Scientist: The target is acyl-CoA dehydrogenase from Actinomycetes: MVSMPRSARLAAWASAWLNGSGSLDDVLTRVCGDDEPHDVVDVPGTDGTVSLVAALPALRDAGVSSFRVVLPAPGDPTGLGGPADLNADAVDAGETVLAVGAGDTAYALVPDIQAFGPPGDQGHFVTWRCREAIRPPAGPSLSEAEQELSSNLREAGSALAKLDVAAWRPEVATLLEEVRSSRVAEPLPRGFPARAQLVAARSIRLMAVADFALTDDGGAVSASAAESRRALLTPLERAARHALVAACNALEE

The starting nanobody, numbered sequentially, is: QVQLQESGGGLVQAGGSLRLSCTYSGQILEVLALGWFRQAPGKERETVATIAGVEGYLQYADAVKGRFTISRDNAKDTVYLEMNSLKPEDTAVYYCASYARLSPYEPSENWGQGTQVTVSS

This is the structural model for those sequences.
């Protein structure tokens, strides 16, 4: 099961903490989840390694007033501002948090995620590396991102039906149909708008469906059909990432 | 390279106690996590207890909560497992493992060779 990316959780709960609607205990619980407690290195005003709950106040003291998530991918650096070596590391990680303040104040928290323990019972250890960043341009609004996601979902659903997706993986068809009814979860903190909650829930499920479908093409009728499915799912996955980002950043709007 | 050596295993009657020790050594820049794990015959290795993070956060498997205590002594580079109220189902080889940085790069995972604990009914 694909869960909400760690950087999305950090950005959302740190934002709720900053605006007074969530606590540092909420950050620890919701960001770390089943991970070992996260550590942070190179935070301004600190020495060495600090806990996640110590890092956030230190960043606020350094002038941070907003947390954002970025979910970049190869060929899709949307949301990154630089410098180039930071952007490359964020793309390699597939995620980062930007901590921004007034003027040129900007930091990135890039996660280094490592498995620990026996196969089948592994935990994860996360070290966030704090680095100075260049403030990126504004991304799409929640409304714009939701419209793009809806458009891509309609197009992909129609085209995948022509490629006999039901015969390939009936779970995919079922999961796509259920994307609109993701009312069970409120993946974001309580202070977020109801629309952001719905978009985030839909985006998370759609990213999971795309990941599931892209890692297994065993039901494809032909190699051409499998490649066509990949070409349709890649833009859908990208639109879901952009919509999740917009939802997680909704308190900043 | 981190080297780990367990000691303190043995035979004990049900209801009894044992204390396992694990000394770790090497050119260690930073210890990120330490833990005790166990493997009973014919079963998969499983987590017993861990201590992790800069704050030394403790976690225990449900089966051992309230009976086992993990601790560390940084002066001696040693991690302990105090096992009380032992049950026959605690019988296993107990392994110590570390997750540590030897350089500023990615950390490494290292395992000891294990120590046998046998709990007789």
């Amino acid at each position: 099961m694909v869960s909400m990316p760690r950087s999305a959780r950090l950005a959302a709960w740190a934002s709720a903490w900053l605006n007074g609607s969530g606590s540092l205990d909420d950050v620890l619980t919701r960001v770390c989840g089943d991970d070992e407690p996260h550590d942070v290195v190179d935070v301004p005003g600190t020495d060495g390694t600090v806990s996640l709950v110590a890092a956030l106040p230190a960043l606020r003291d350094a002038g941070v007033s907003s947390f954002r998530v970025v979910l970049p991918a190869p060929g899709d650096p949307t949301g990154l501002g630089g410098p180039a070596d930071l952007n490359a590391d964020a793309v390699d990680a597939g995620e980062t948090v930007l901590a921004v303040g007034a003027g040129d104040t900007a930091y990135a928290l890039v996660p280094d995620i490592q498995a620990f323990g026996p196969p089948g019972d592994q935990g994860h250890f996360v070290t966030w590396r704090c680095r100075e960043a260049i403030r990126p341009p504004a991304g799409p609004s929640l409304s714009e991102a939701e419209q793009e996601l809806s458009s891509n979902l309609r197009e992909a659903g129609s085209a995948l039906a022509k490629l006999d997706v039901a015969a390939w993986r009936p779970e995919v068809a079922t999961l796509l149909e259920e994307v609109r009814s993701s009312r069970v979860a409120e993946p974001l903190p309580r202070g977020f708008p109801a629309r952001a909650q719905l978009v985030a829930a839909r985006s998370i499920r759609l990213m999971a469906v795309a990941d599931f479908a892209l890692t297994d093409d065993g039901g494809a009728v032909s190699a051409s059909a499998a490649e066509s499915r990949r070409a349709l799912l890649t833009p859908l996955e990208r639109a879901a990432r952009h919509a999740l980002v917009a939802a997680c950043n909704a308190l900043e709007e | 390279q981190v080297q780990l050596q367990e000691s303190g295993g043995g035979l004990v009657q049900a209801g009894g106690s044992l204390r396992l020790s694990c000394t770790y050594s090497g050119q260690i820049l930073e210890v990120l996590a330490l833990g005790w794990f166990r493997q009973a015959p014919g079963k998969e290795r499983e987590t017993v207890a861990t201590i992790a993070g800069v704050e030394g956060y403790l976690q225990y498997a449900d089966a051992v909560k309230g009976r086992f205590t993990i601790s560390r002594d940084n002066a001696k580079d040693t991690v302990y497992l105090e096992m009380n109220s032992l049950k026959p189902e605690d019988t296993a080889v107990y392994y110590c493992a570390s997750y540590a940085r030897l350089s500023p790069y990615e950390p490494s995972e290292n395992w000891g060779q294990g120590t046998q604990v046998t709990v007789s009914s």

All structures and binding outcomes here are predictions, with no measurements behind them.

How would L32Q, Y57F and P104L change the binder's engagement? Its Leu32 rests on target Phe125, Tyr57 lies against target Pro37, and Pro104 grazes target Arg129.

Colleague: They weaken predicted engagement, so the starting design remains the incumbent, our best so far. The mutant has no reliable pose, so contacts cannot explain the loss.

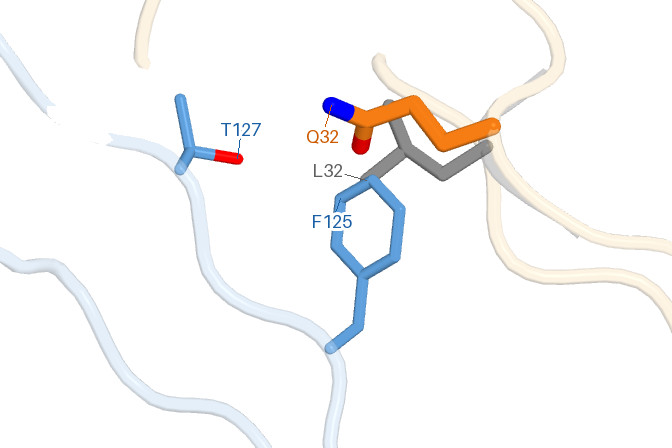
L32Q beside Phe125 and Thr127, with the old side chain gray, the new one orange and target residues blue. These views use one predicted model apiece and draw its polar contacts as dashes; only those that persist from model to model count as bonds in the text.

Scientist: Do G53S, S98G and Y99S weaken or strengthen the grip? Gly53 skims target Pro37, Asp39 and Phe125. In CDR3, Ser98 brushes target Phe116, while Tyr99 covers target Gln114, Phe116 and Phe125.

Colleague: They weaken the modelled grip greatly, leaving no dependable pose. Stripping a ring from two target phenylalanines may be costly, but no mutation is isolated.

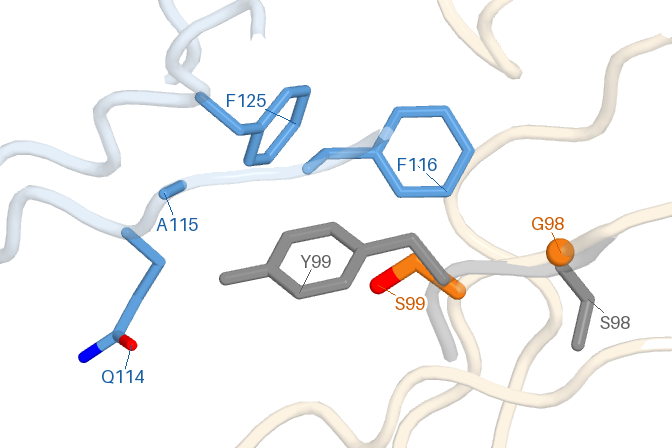
Y99S and S98G laid onto the earlier pose, near target Gln114, Phe116 and Phe125.

Scientist: Do Y99K, Y105K and S108T make a weaker binder? They replace that same Tyr99 and two CDR3 residues lacking steady target contacts.

Colleague: No, a stronger one is predicted, and it becomes the incumbent. Lys99 lies along target Phe116 and hydrogen-bonds to the target's Ala115 backbone, plausibly suiting a long chain with a polar tip. Lys105 and Thr108 make no lasting contact. Binder Arg101 trades its hydrogen bond to target Thr127 for a salt bridge with target Asp112, while binder Glu30 releases target Thr49.

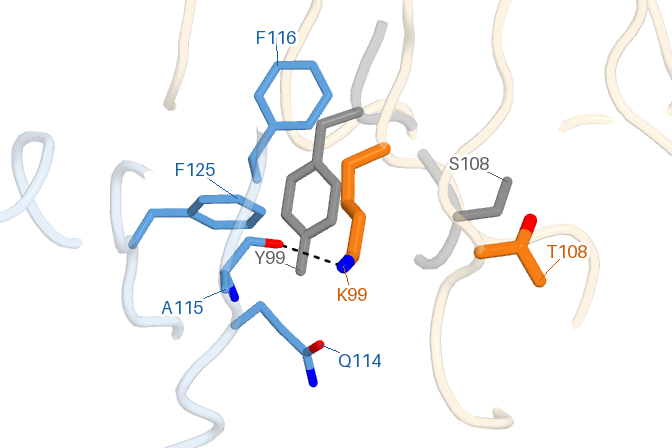
Y99K and S108T near target Gln114, Ala115, Phe116 and Phe125.

Scientist: How would L32F, V54F and R101N change engagement? Leu32 meets target Phe125, Val54 meets target Asp39, Thr49 and Val50, and Arg101 holds that new salt bridge.

Colleague: Computed engagement weakens. Phe32 only grazes the target, Phe54 keeps a backbone hydrogen bond to target Asp39 but packs less widely, and Asn101 has no steady partner. The lost charge pair may contribute.

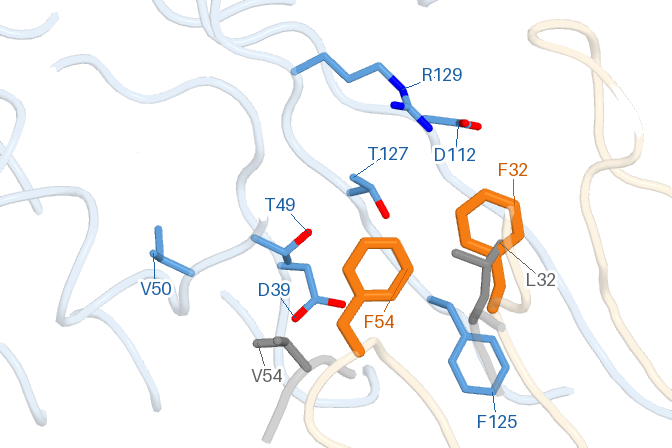
V54F and L32F near target Asp39, Thr49, Phe125 and Thr127.

Scientist: Does A97I loosen or tighten the grip? Ala97, at the base of CDR3, sits against target Phe116.

Colleague: It loosens the predicted grip. Ile97 keeps that contact, but binder Trp111 loses packing against target Gly117, as does Val54 against target Asp39. The extra bulk probably disturbs the seating.

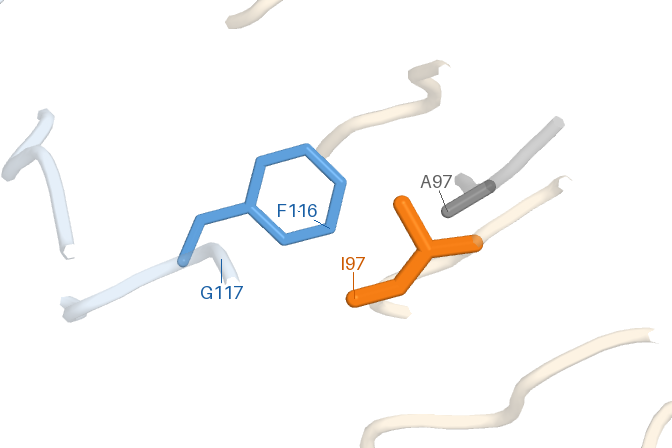
A97I beside target Phe116 and Gly117.

Scientist: Does the reversion K99Y make a weaker binder? Lys99 currently engages target Ala115 and Phe116.

Colleague: Yes, far weaker in the prediction, with no credible pose. This isolates lysine's value in the incumbent, perhaps through its hydrogen bond, although tyrosine does allow a pose in the starting design.

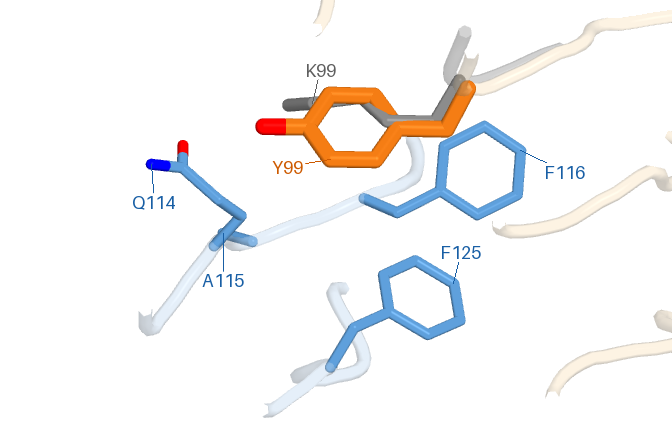
K99Y near target Gln114, Ala115, Phe116 and Phe125.

Scientist: What would A52M do to engagement? Ala52, in CDR2, touches target Glu36.

Colleague: It strengthens modelled engagement and is carried forward. Met52 retains that contact and reaches target Phe116, Gly123 and Phe125, so its flexible, nonpolar chain probably fills spare room beside the rings. Binder Glu30 gains a salt bridge to target Arg129, although Val54 stops packing against target Asp39 and Glu109 loses its hydrogen bond to target Gly117.

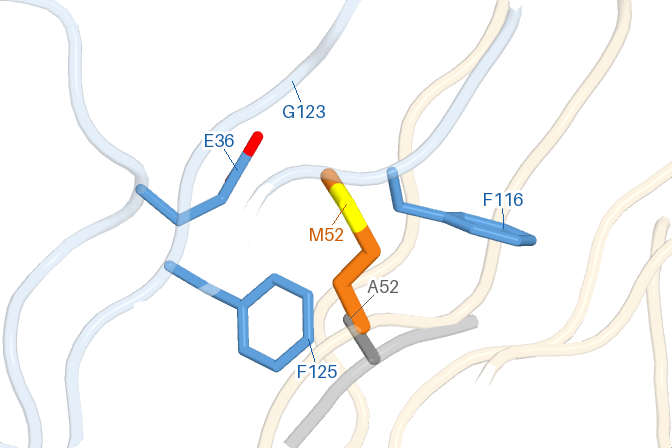
A52M near target Glu36, Phe116, Gly123 and Phe125, with the old binder laid onto the new pose.

Scientist: Do L32F, L34Y and V54A weaken or strengthen the grip? Leu32 now contacts target Gln114 and Phe125, Leu34 skims target Phe116, and Val54 rests on target Thr127.

Colleague: They sharply weaken the expected grip. Phe32 keeps only target Phe125, and Tyr34 stays marginal. Ala54 takes over binder Glu55's backbone bond to target Asp39 and packing against target Thr49, suggesting an unfavorable slip of CDR2.

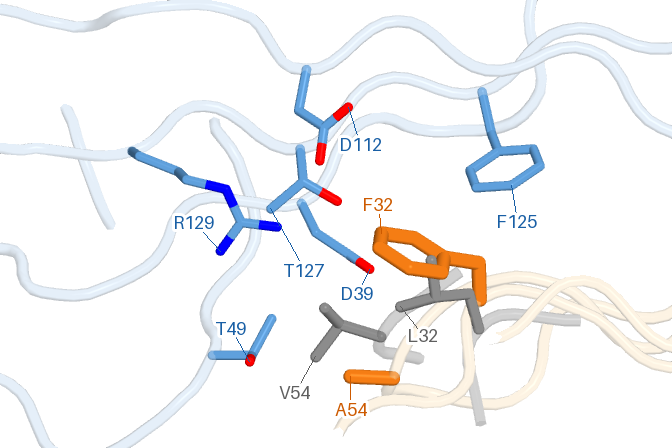
L32F and V54A near target Asp39, Thr49, Phe125 and Thr127, with the old binder overlaid.

Scientist: Does M52S make a weaker binder? Met52 spans target Glu36, Phe116, Gly123 and Phe125.

Colleague: Yes, predicted binding falls. Ser52 hydrogen-bonds to target Glu36 but loses the rest. That polar contact apparently cannot replace methionine's packing.

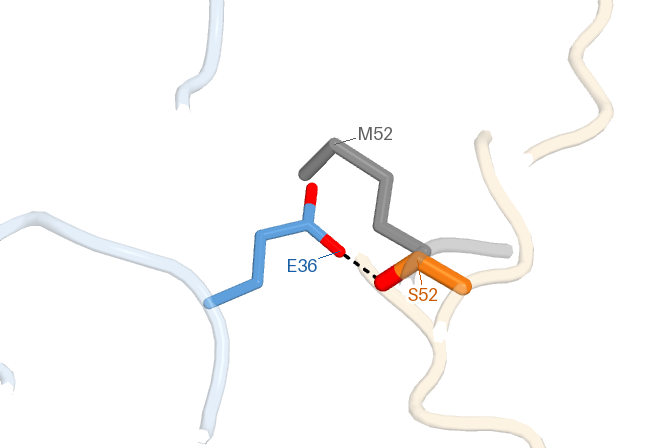
M52S beside target Glu36, with the old binder overlaid.

Scientist: How would G53Q, K99H and P107Y change engagement? Gly53 brushes target Asp39 and Phe125, Lys99 holds target Ala115 and Phe116, and Pro107 leans on target Gln114.

Colleague: Computed engagement drops steeply, and the pose shifts. Gln53 finds no stable partner, and Tyr107 hydrogen-bonds to target Asp112. His99 packs much as tyrosine does, without the bond to target Ala115, which may be part of the cost.

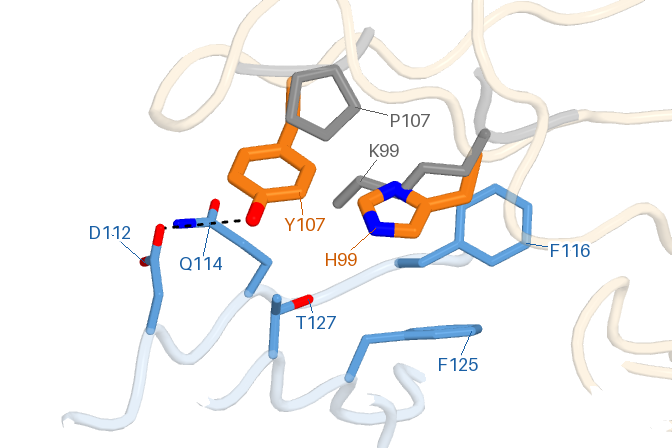
K99H and P107Y near target Asp112, Gln114, Phe116 and Phe125, with the old binder overlaid.

Scientist: Does E55G loosen or tighten the grip? Glu55 packs against and hydrogen-bonds to target Thr49, while its backbone bonds to target Asp39.

Colleague: Neither, the predicted grip is essentially unchanged, and the incumbent stays. Gly55 preserves the backbone bond, suggesting the side chain matters little.

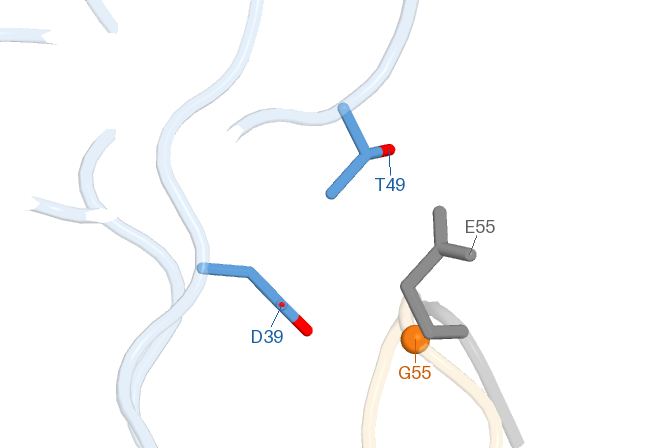
E55G beside target Asp39 and Thr49.

Scientist: Do L34I, V54I and Y57P make a weaker binder? Leu34 grazes target Phe116, Val54 meets target Thr127, and Tyr57 covers target Glu36, Pro37 and Asp39, hydrogen-bonding to the last.

Colleague: Yes, much weaker as modelled. Ile34 remains peripheral, Ile54 takes Glu55's backbone bond to target Asp39, and Pro57 retains only target Pro37. Losing tyrosine's reach and rearranging CDR2 could both hurt.

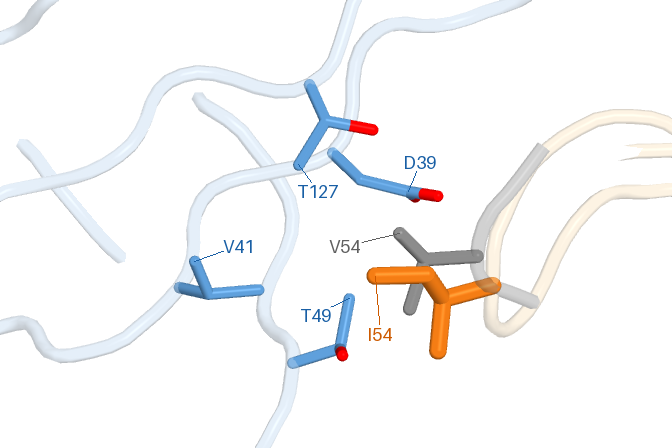
V54I near target Asp39, Val41, Thr49 and Thr127.

Scientist: How would E109V alter engagement? Glu109, in CDR3, lies against target Phe116.

Colleague: Predicted engagement stays about level, so the mutation is not kept. Val109 scarcely reaches that ring, and binder Trp111 loses target Pro118. A new hydrogen bond from binder Lys99 to target Gln114 may compensate.

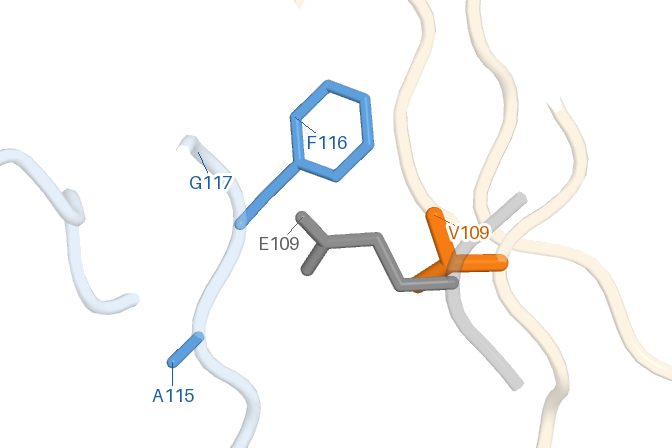
E109V near target Ala115, Phe116 and Gly117.

Scientist: Do E30D, L34F and A97V weaken or strengthen the grip? Glu30, in CDR1, pairs with target Arg129. Leu34 skims target Phe116, and Ala97 sits against it.

Colleague: They weaken the computed grip. Asp30 loses the salt bridge, perhaps being too short. Phe34 and Val97 add no contacts, and binder Trp111 leaves target Pro118, possibly reflecting crowding at position 97 again.

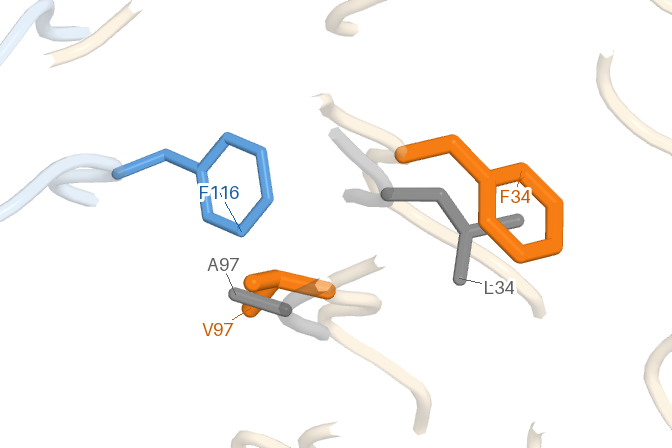
A97V and L34F beside target Phe116.

Scientist: Does P107I make a weaker binder? Pro107 rests on target Gln114.

Colleague: Yes, weaker binding is expected. Ile107 keeps that contact, but binder Glu30, Leu32 and Val54 lose target Arg129, Gln114 and Thr127, respectively. Proline's rigidity may help seat the other loops.

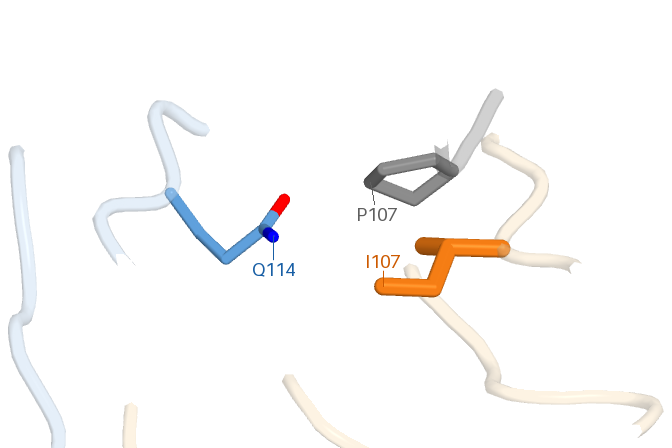
P107I beside target Gln114.

Scientist: How would S98T change engagement? Ser98 only brushes target Phe116.

Colleague: Modelled engagement is about the same, and the incumbent stands. Thr98 touches just as lightly, so its added methyl seems to matter little.

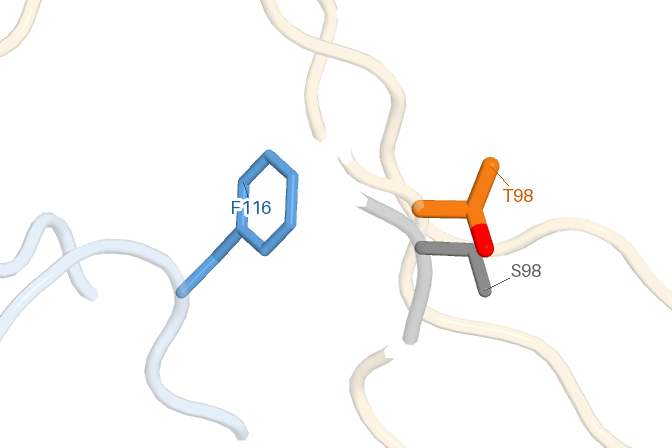
S98T beside target Phe116.

Scientist: Do A33L, A97G and P107R loosen or tighten the grip? Both alanines contact target Phe116, Ala33 also meets target Phe125, and Pro107 touches target Gln114.

Colleague: They loosen the predicted grip drastically, and no trustworthy pose emerges. Crowding at position 33 or a floppier CDR3 is conceivable, but there are no contacts to judge by.

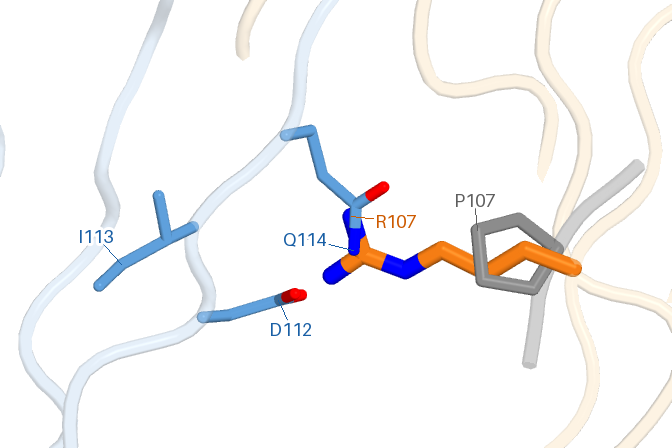
P107R laid onto the earlier pose, near target Asp112, Ile113 and Gln114.

Scientist: Which design comes out best?

Colleague: The one carrying A52M, Y99K, Y105K and S108T, predicted to bind far better than the start: QVQLQESGGGLVQAGGSLRLSCTYSGQILEVLALGWFRQAPGKERETVATIMGVEGYLQYADAVKGRFTISRDNAKDTVYLEMNSLKPEDTAVYYCASKARLSPKEPTENWGQGTQVTVSS

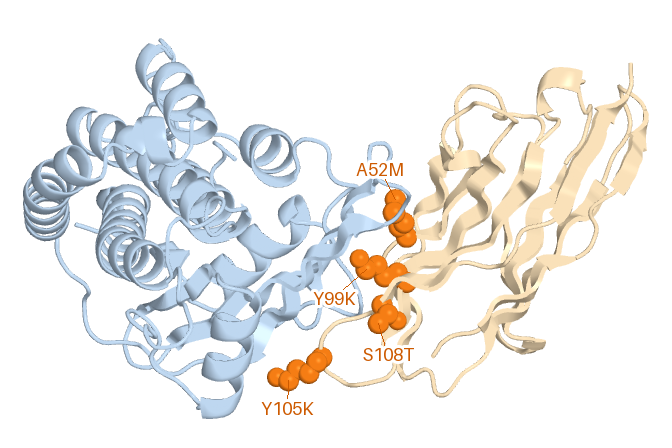
The final complex, with the target pale blue, the binder pale orange and changed side chains as orange spheres.

Scientist: What does this target want from a binder?

Colleague: The predictions favor close packing around target Phe116 and Phe125: a long nonpolar Met52, small Ala33 and Ala97, aliphatic Leu32, and Lys99 reaching the target's Ala115 backbone. Framework Phe37, Arg45 and Trp111 cover target Pro118, while Thr47 hydrogen-bonds to target Asp121.

Around that core, binder Tyr57 and the Glu55 backbone hold target Asp39, and Pro107 meets target Gln114. Binder Glu30, Arg101 and, in the final model, Lys105 pair with target Arg129, Asp112 and Asp92, respectively, though no mutant tests these bridges singly.

The predictions tolerate the substitutions tried alone at binder positions 55, 98 and 109. They argue against shortening Met52, enlarging Ala97, putting a ring at 99 or replacing Pro107.